Substitutions in a nanobody designed against bacterial ribonuclease H

The starting design was a nanobody (VHH) that set all three CDR loops against a largely helical, alanine-rich surface of bacterial ribonuclease H. All structures and binding effects described here were predicted by computation, and none was measured.

Target sequence: MKSVKLFSDGSCLGNPGAGGWAYILQYGDAIKKASGAEAMTTNNQMELTAAIMGLSALKQPCRVELFTDSEYVVKAISSWLAKWVATDFKGKKNADLWRRYLAAAAPHEIKASWVKGHAGHPQNEECDAMARAAAEAIKG

Starting nanobody sequence: QLQLVESGGGLVQAGGSMRLSCAASRNIRNYVMGWHRQAPGKQRELVAKIFYGFAIYADSVKGRFTISRDNTKNTVYLQMNSLKVEDTAVYYCAAFNVLSRLQYWGQGTQVTVSS

Structure prediction before any mutation:
């Protein structure tokens, strides 16, 4: 099983508002980057979408270390999601996005690591820039 | 299709212990696994369910029953301690696929607690 690093970030110019997501996948020297935008979304939705899109780009089961500055994403993946799934997301926002996460994550072993803002990982800074650029481009 | 086969039921004296097992026909990683029971003349009720390491219990069994799972054997267990006559029921294994949202049931195993 390959070990990969996934760096992700989301950006939203209002909450709700125009938003963008970005990821960088890294396996040794191999790098894959992508970004996208949504015209009406939220910060948490873009942070989660970035992780979903990165996981969905993997073509085989991997051991994935996910780096994000989203406490929402990290805490949910590391702790809250088991309870949310067991209760069928009763009273929880973003249930449909979290179900997309579960589908994308299903083949993989995932460890989520929180990264403070612009600290320590140039790939997360690049994801931030890509996500912001995507959000600005869709803003009308 | 997911198939579920319960085992371990039978007759036990009040105060005793019993362990139920539920073997699944495929990987249970993406299922909320659980146990329900139906006593004569009563509606089927949730006993316990588990997803990964998070378990939920009915109030009537908290502290006495423990649900656990072994993903390598695709098996879910219900350890029942301090059994009461009121625990007499047919116990059903249940599986809820978190992706498809389909529910699957086993055929049930009888647990009879005698005084």
């Amino acid at each position: 099983m390959k070990s990969v690093k996934l760096f992700s970030d989301g950006s939203c110019l209002g909450n709700p508002g125009a938003g963008g997501w970005a990821y960088i996948l890294q396996y040794g020297d191999a790098i894959k980057k992508a970004s996208g935008a949504e015209a009406m979304t939220t910060n948490n939705q873009m942070e989660l979408t970035a992780a979903i899109m990165g996981l969905s780009a993997l073509k085989q089961p991997c051991r994935v270390e996910l780096f994000t500055d989203s406490e929402y994403v990290v805490k949910a993946i590391s702790s809250w999601l088991a309870k949310w799934v067991a209760t069928d997301f009763k009273g929880k926002k973003n249930a449909d996005l979290w179900r997309r996460y579960l589908a994308a994550a299903a083949p993989h072993e995932i460890k989520a690591s929180w990264v403070k803002g612009h600290a320590g990982h140039p790939q997360n800074e690049e994801c931030d820039a890509m996500a912001r650029a995507a959000a600005e481009a869709i803003k009308g | 299709q997911l198939q579920l086969v319960e085992s371990g039921g039978g007759l036990v004296q009040a105060g005793g212990s019993m362990r139920l097992s539920c073997a699944a026909s495929r990987n249970i990683r993406n299922y909320v696994m659980g146990w329900h029971r139906q006593a004569p003349g009563k509606q089927r009720e949730l006993v316990a369910k588990i997803f990964y390491g998070f378990a939920i219990y009915a109030d009537s069994v908290k502290g006495r029953f423990t649900i656990s799972r072994d993903n390598t054997k695709n098996t879910v267990y219900l350890q029942m301690n301090s059994l009461k006559v009121e625990d007499t029921a047919v116990y059903y294994c249940a599986a809820f696929n978190v992706l498809s949202r389909l529910q699957y049931w086993g055929q049930g195993t009888q647990v009879t607690v005698s005084s």

Residues are numbered sequentially along each chain, not by an antibody scheme. In CDR2, Phe51 lay against target Ala82, Val85 and Ala86, Phe54 against Ala82, Lys83 and Ala86, and Ile56 against Ala86, whose backbone accepted a hydrogen bond from binder Lys49. In CDR1, Arg29 hydrogen-bonded to the target backbone at Ala106 and His108, and Val32 met target Val85. In CDR3, Val98 also met Val85, Leu99 covered target Leu102 and Ala103, and Arg101 formed a salt bridge with target Asp88, close to the like-charged target Arg99. Each mutant was made from and compared with the template, meaning the best nanobody so far.

1. Phe51Tyr with Phe54Tyr was predicted to stabilize the complex. Both rings kept their target partners, so the added hydroxyls were accommodated without loss of aromatic packing. The contacts did not explain the gain or assign it to either substitution. This mutant became the template.

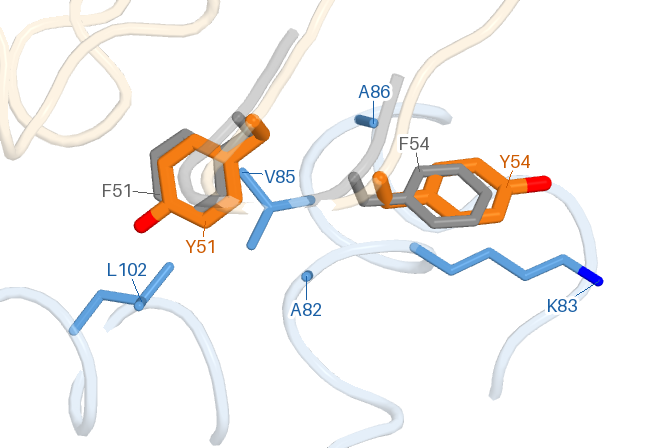
Phe51Tyr and Phe54Tyr (old side chains gray, new orange) with target Ala82, Lys83, Val85 and Ala86 (blue). In every panel, a dashed line is a polar contact in that particular model; the text follows the consensus of the predictions, so the two can differ.

2. Tyr51Ile with Tyr54Ile was predicted to destabilize the complex greatly. The tyrosines had covered target Ala82, Lys83, Val85 and Ala86, whereas the mutant could not be placed reliably. Short, branched side chains probably could not replace broad rings over these small alanines.

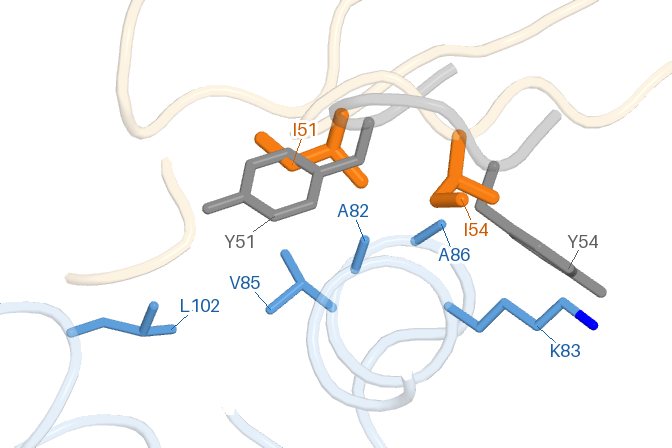
Tyr51Ile and Tyr54Ile with target Ala82, Lys83, Val85 and Ala86.

3. For Tyr51Met with Leu99Val, the prediction was a less stable complex. Met51 retained target Ala82 and Val85 but lost Ala86, and the shorter Val99 retained target Ala103 but lost Leu102. The nanobody shifted, and its Arg29 lost the hydrogen bond to target His108. Reduced packing at either site may have contributed.

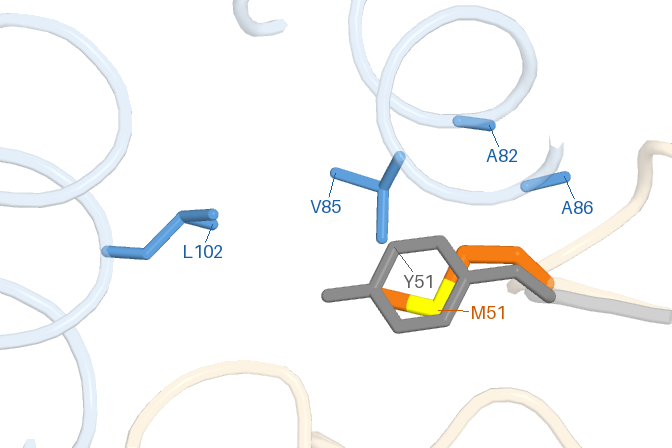
Tyr51Met with target Ala82, Val85, Ala86 and Leu102.

4. Combining Val32Met and Tyr51Glu was predicted to be strongly destabilizing. No dependable binding mode emerged. Template Val32 had only grazed target Val85 and Ala86, which Tyr51 covered. A charge on this nonpolar patch, a longer side chain beside it, or both could have been responsible.

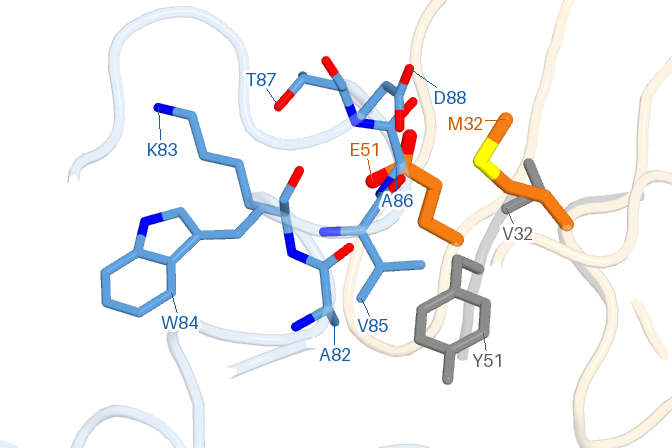
Val32Met and Tyr51Glu, overlaid on the template pose, with target Ala82 through Asp88.

5. Asn30Asp with Tyr51Phe gave a large predicted destabilization. Asp30 brushed target Ala106 as the asparagine had, Phe51 kept the tyrosine's partners, and binder Arg29 gained a hydrogen bond to the Ala106 backbone. These contacts left the loss unexplained.

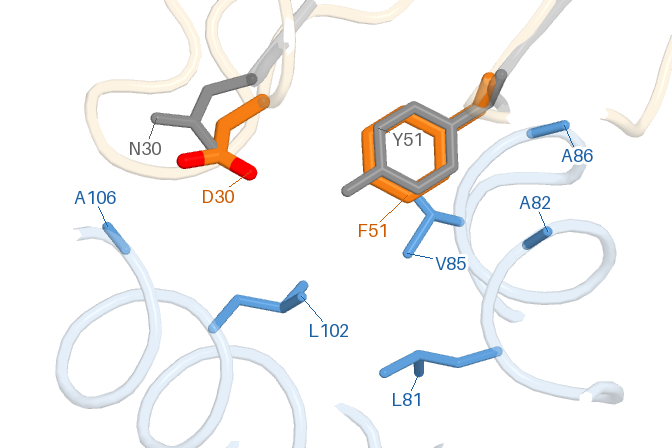
Asn30Asp and Tyr51Phe with target Ala82, Val85, Ala86 and Ala106.

6. The Val32Phe, Tyr51Gln mutant was predicted to form a much less stable complex. Its position on the target was uncertain. Added bulk beside target Val85 and Ala86, or a polar amide replacing the ring that covered them, may have spoiled the fit.

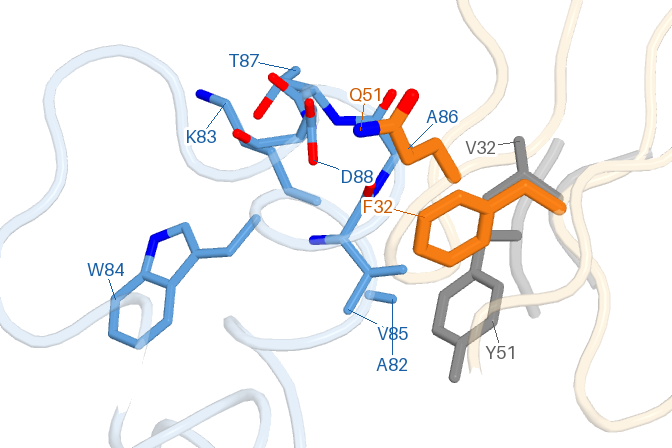
Val32Phe and Tyr51Gln, overlaid on the template pose, with target Ala82 through Asp88.

7. Arg29Ser with Tyr51Phe was predicted to destabilize the complex. Phe51 packed as the tyrosine had, but Ser29 made no persistent contact where arginine had reached the backbone of target His108. That lost hydrogen bond was a plausible cost, although it could not be separated from removal of the tyrosine hydroxyl.

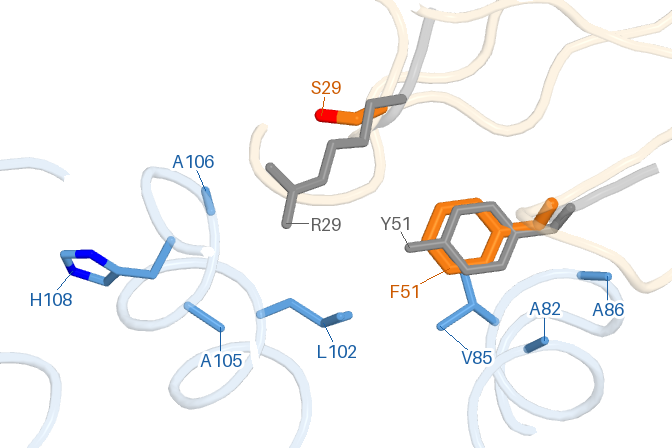
Arg29Ser and Tyr51Phe with target Ala82, Val85, Ala86, Ala106 and His108.

8. Marked destabilization was predicted for Tyr51Phe with Arg101Leu. The ring again kept its partners, while Leu101 lost the salt bridge to target Asp88 and only skimmed target Arg99. The salt bridge may have been worth more than any relief from repulsion by Arg99, though Tyr51Phe could also have contributed.

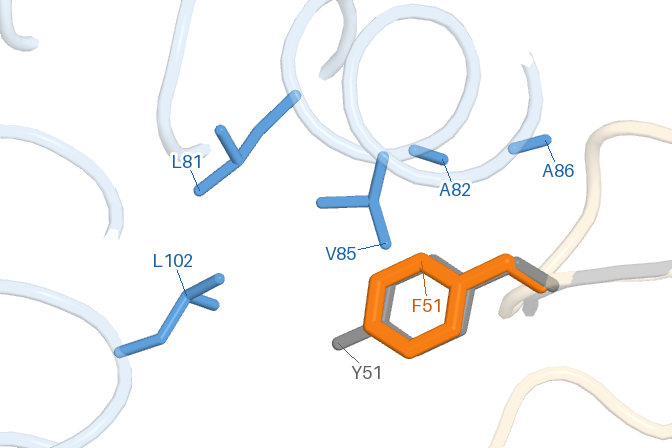
Tyr51Phe with target Leu81, Ala82, Val85, Ala86 and Leu102.

9. Together, Asn30Leu and Tyr54Phe were predicted to stabilize the complex. Leu30 packed against target Ala106, which asparagine had scarcely reached, and Phe54 kept the tyrosine's contacts. Binder Val32 gained packing with target Ala86, and binder Phe96 with target Asp88. A nonpolar partner probably suited Ala106, but neither substitution was tested alone. Both were carried into the new template.

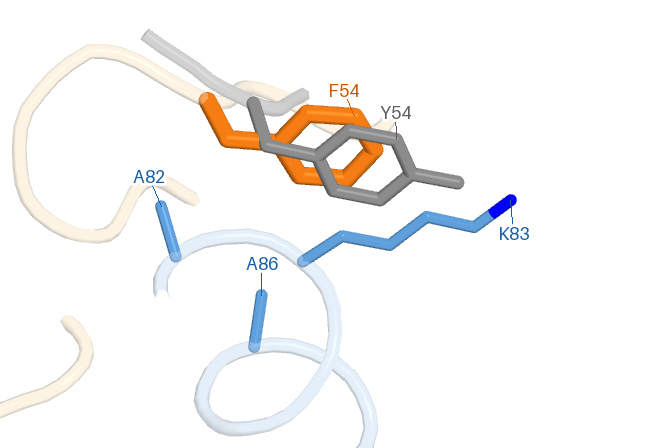
Tyr54Phe with target Ala82, Lys83 and Ala86.

10. Tyr51Met alone was predicted to destabilize the complex severely. Methionine held target Val85 and Ala86 but lost Ala82, which binder Tyr52 contacted instead. This suggested that a flexible nonpolar chain was a poor replacement for a ring spanning the whole patch.

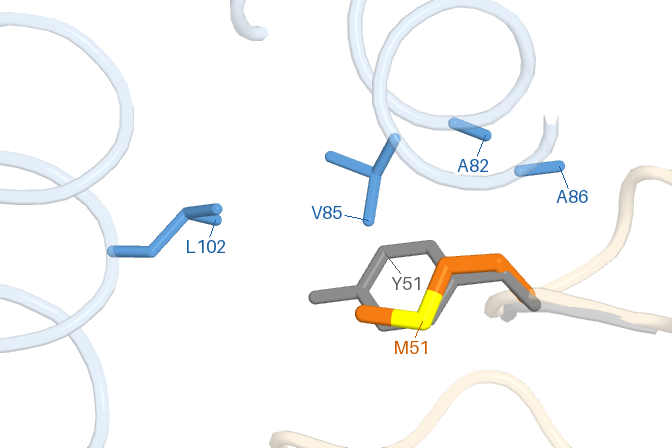
Tyr51Met with target Ala82, Val85, Ala86 and Leu102.

11. With Tyr52Asp, the complex was predicted to become more stable. Tyr52 had made no lasting target contact, and Asp52 only lightly touched target Ala82, so direct contacts offered little explanation. This mutant became the template.

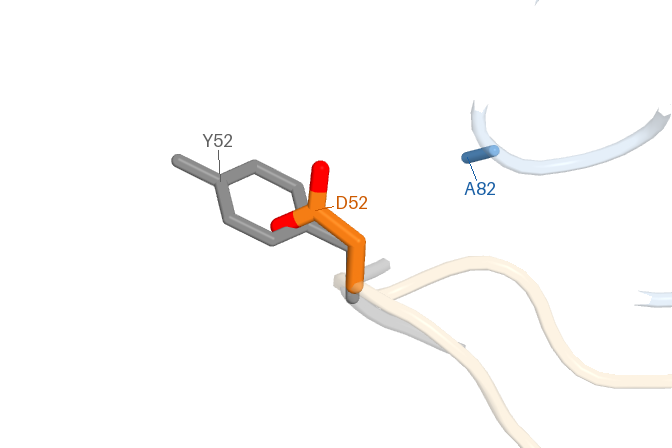
Tyr52Asp with target Ala82.

12. Val32Glu with Tyr51Thr was predicted to destabilize the complex sharply. Both template residues had rested on target Val85 and Ala86, and the mutant had no trustworthy placement. Introducing a carboxylate and removing the ring probably left a poor match for this nonpolar surface.

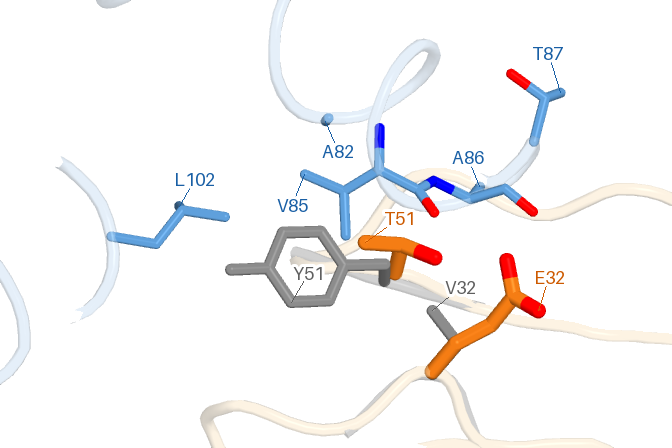
Val32Glu and Tyr51Thr, overlaid on the template pose, with target Ala82, Val85 and Ala86.

13. Leu30Ile with Arg101Gly produced a large predicted loss of stability. The nanobody sat differently, with Ile30 on target Val85, whereas Leu30 had lain on target Leu102 and Ala106. Gly101 kept neither the salt bridge to target Asp88 nor the packing against target Arg99. Loss of that anchor, or altered branching at position 30, may have prompted the rearrangement.

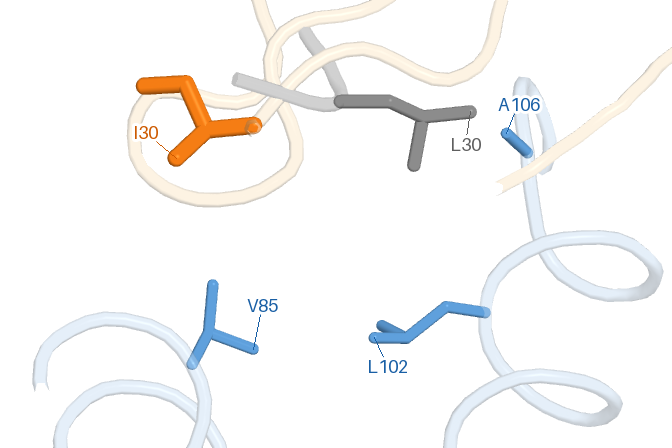
Leu30Ile with target Val85, Leu102 and Ala106.

14. Val32Ala with Phe54Tyr was predicted to be highly destabilizing. As the nanobody shifted, residue 32 left target Val85 and Ala86 for glancing contact with Leu102 and Ala106. Residue 54 moved from the Ala82 patch to target Asp96, Arg99 and Arg100, hydrogen-bonding to Asp96. Binder Lys49, Phe96 and Leu99 lost their respective contacts with target Ala86, Asp88 and Arg99. An earlier template had accommodated Tyr54, which cast suspicion on the smaller Ala32 without isolating it.

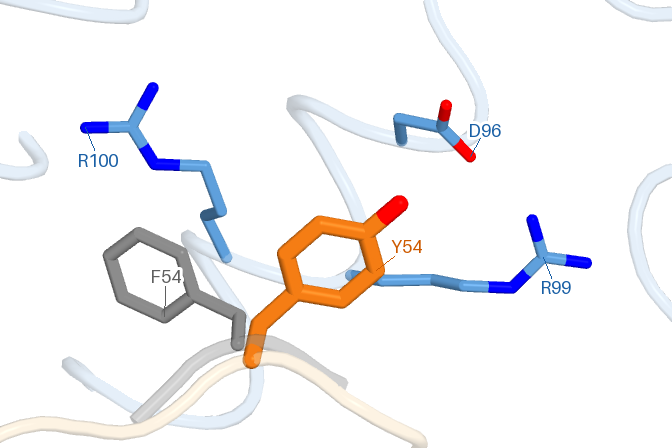
Phe54Tyr, with the template overlaid on the mutant pose, beside target Asp96, Arg99 and Arg100.

15. On its own, Val32Phe was predicted to destabilize the complex greatly. Valine had fitted against target Val85 and Ala86, but no reliable arrangement was found with phenylalanine. The ring was probably too large for that space.

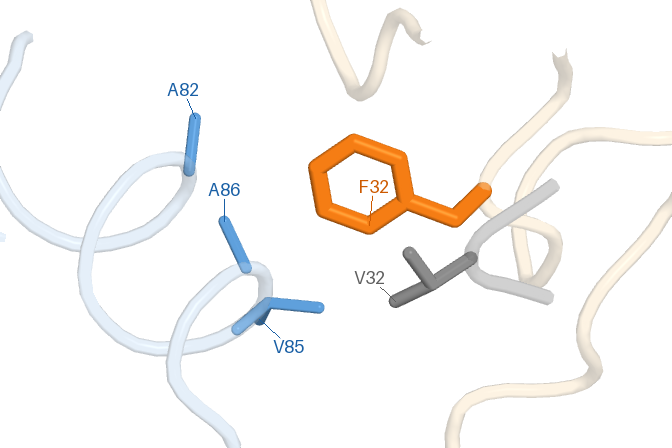
Val32Phe with target Ala82, Val85 and Ala86.

The best design of the series was mutant 11, which differed from the start by Asn30Leu, Phe51Tyr and Tyr52Asp. Its interface was modelled with confidence, and its complex was predicted to be far more stable than the starting one.

Final nanobody sequence: QLQLVESGGGLVQAGGSMRLSCAASRNIRLYVMGWHRQAPGKQRELVAKIYDGFAIYADSVKGRFTISRDNTKNTVYLQMNSLKVEDTAVYYCAAFNVLSRLQYWGQGTQVTVSS

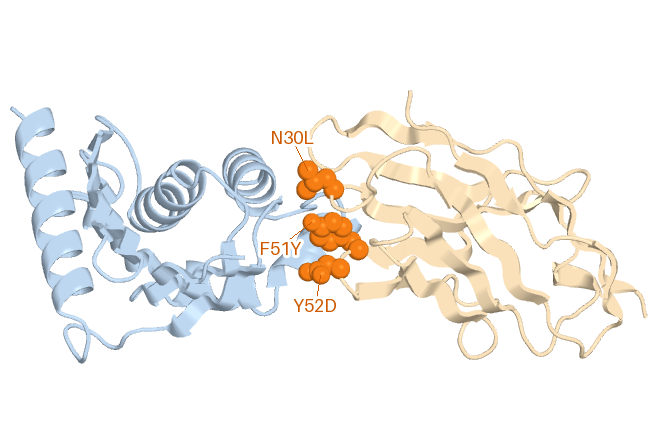
The final complex, with the target pale blue, the nanobody pale orange, and the Asn30Leu, Phe51Tyr and Tyr52Asp side chains as orange spheres.

Overall, the predictions favored aromatic cover for target Ala82, Lys83, Val85 and Ala86, supplied by tyrosine at binder position 51 and phenylalanine or tyrosine at 54, with compact Val32 alongside. Binder Leu30, Ile56, Val98 and Leu99 extended the nonpolar contact, which reached target Leu102, Ala103 and Ala106. Long basic side chains provided the polar anchors, with binder Arg29 and Lys49 bonding to the target backbone and Arg101 pairing with target Asp88. Aspartate was preferred to tyrosine at binder position 52, for unclear reasons. The clearest things to avoid were methionine in place of the ring at 51 and a bulky ring at 32. On the evidence of paired substitutions only, the predictions also disfavored the other replacements tried at those two positions, aspartate at 30, a shorter side chain at 99, and loss of Arg29 or Arg101.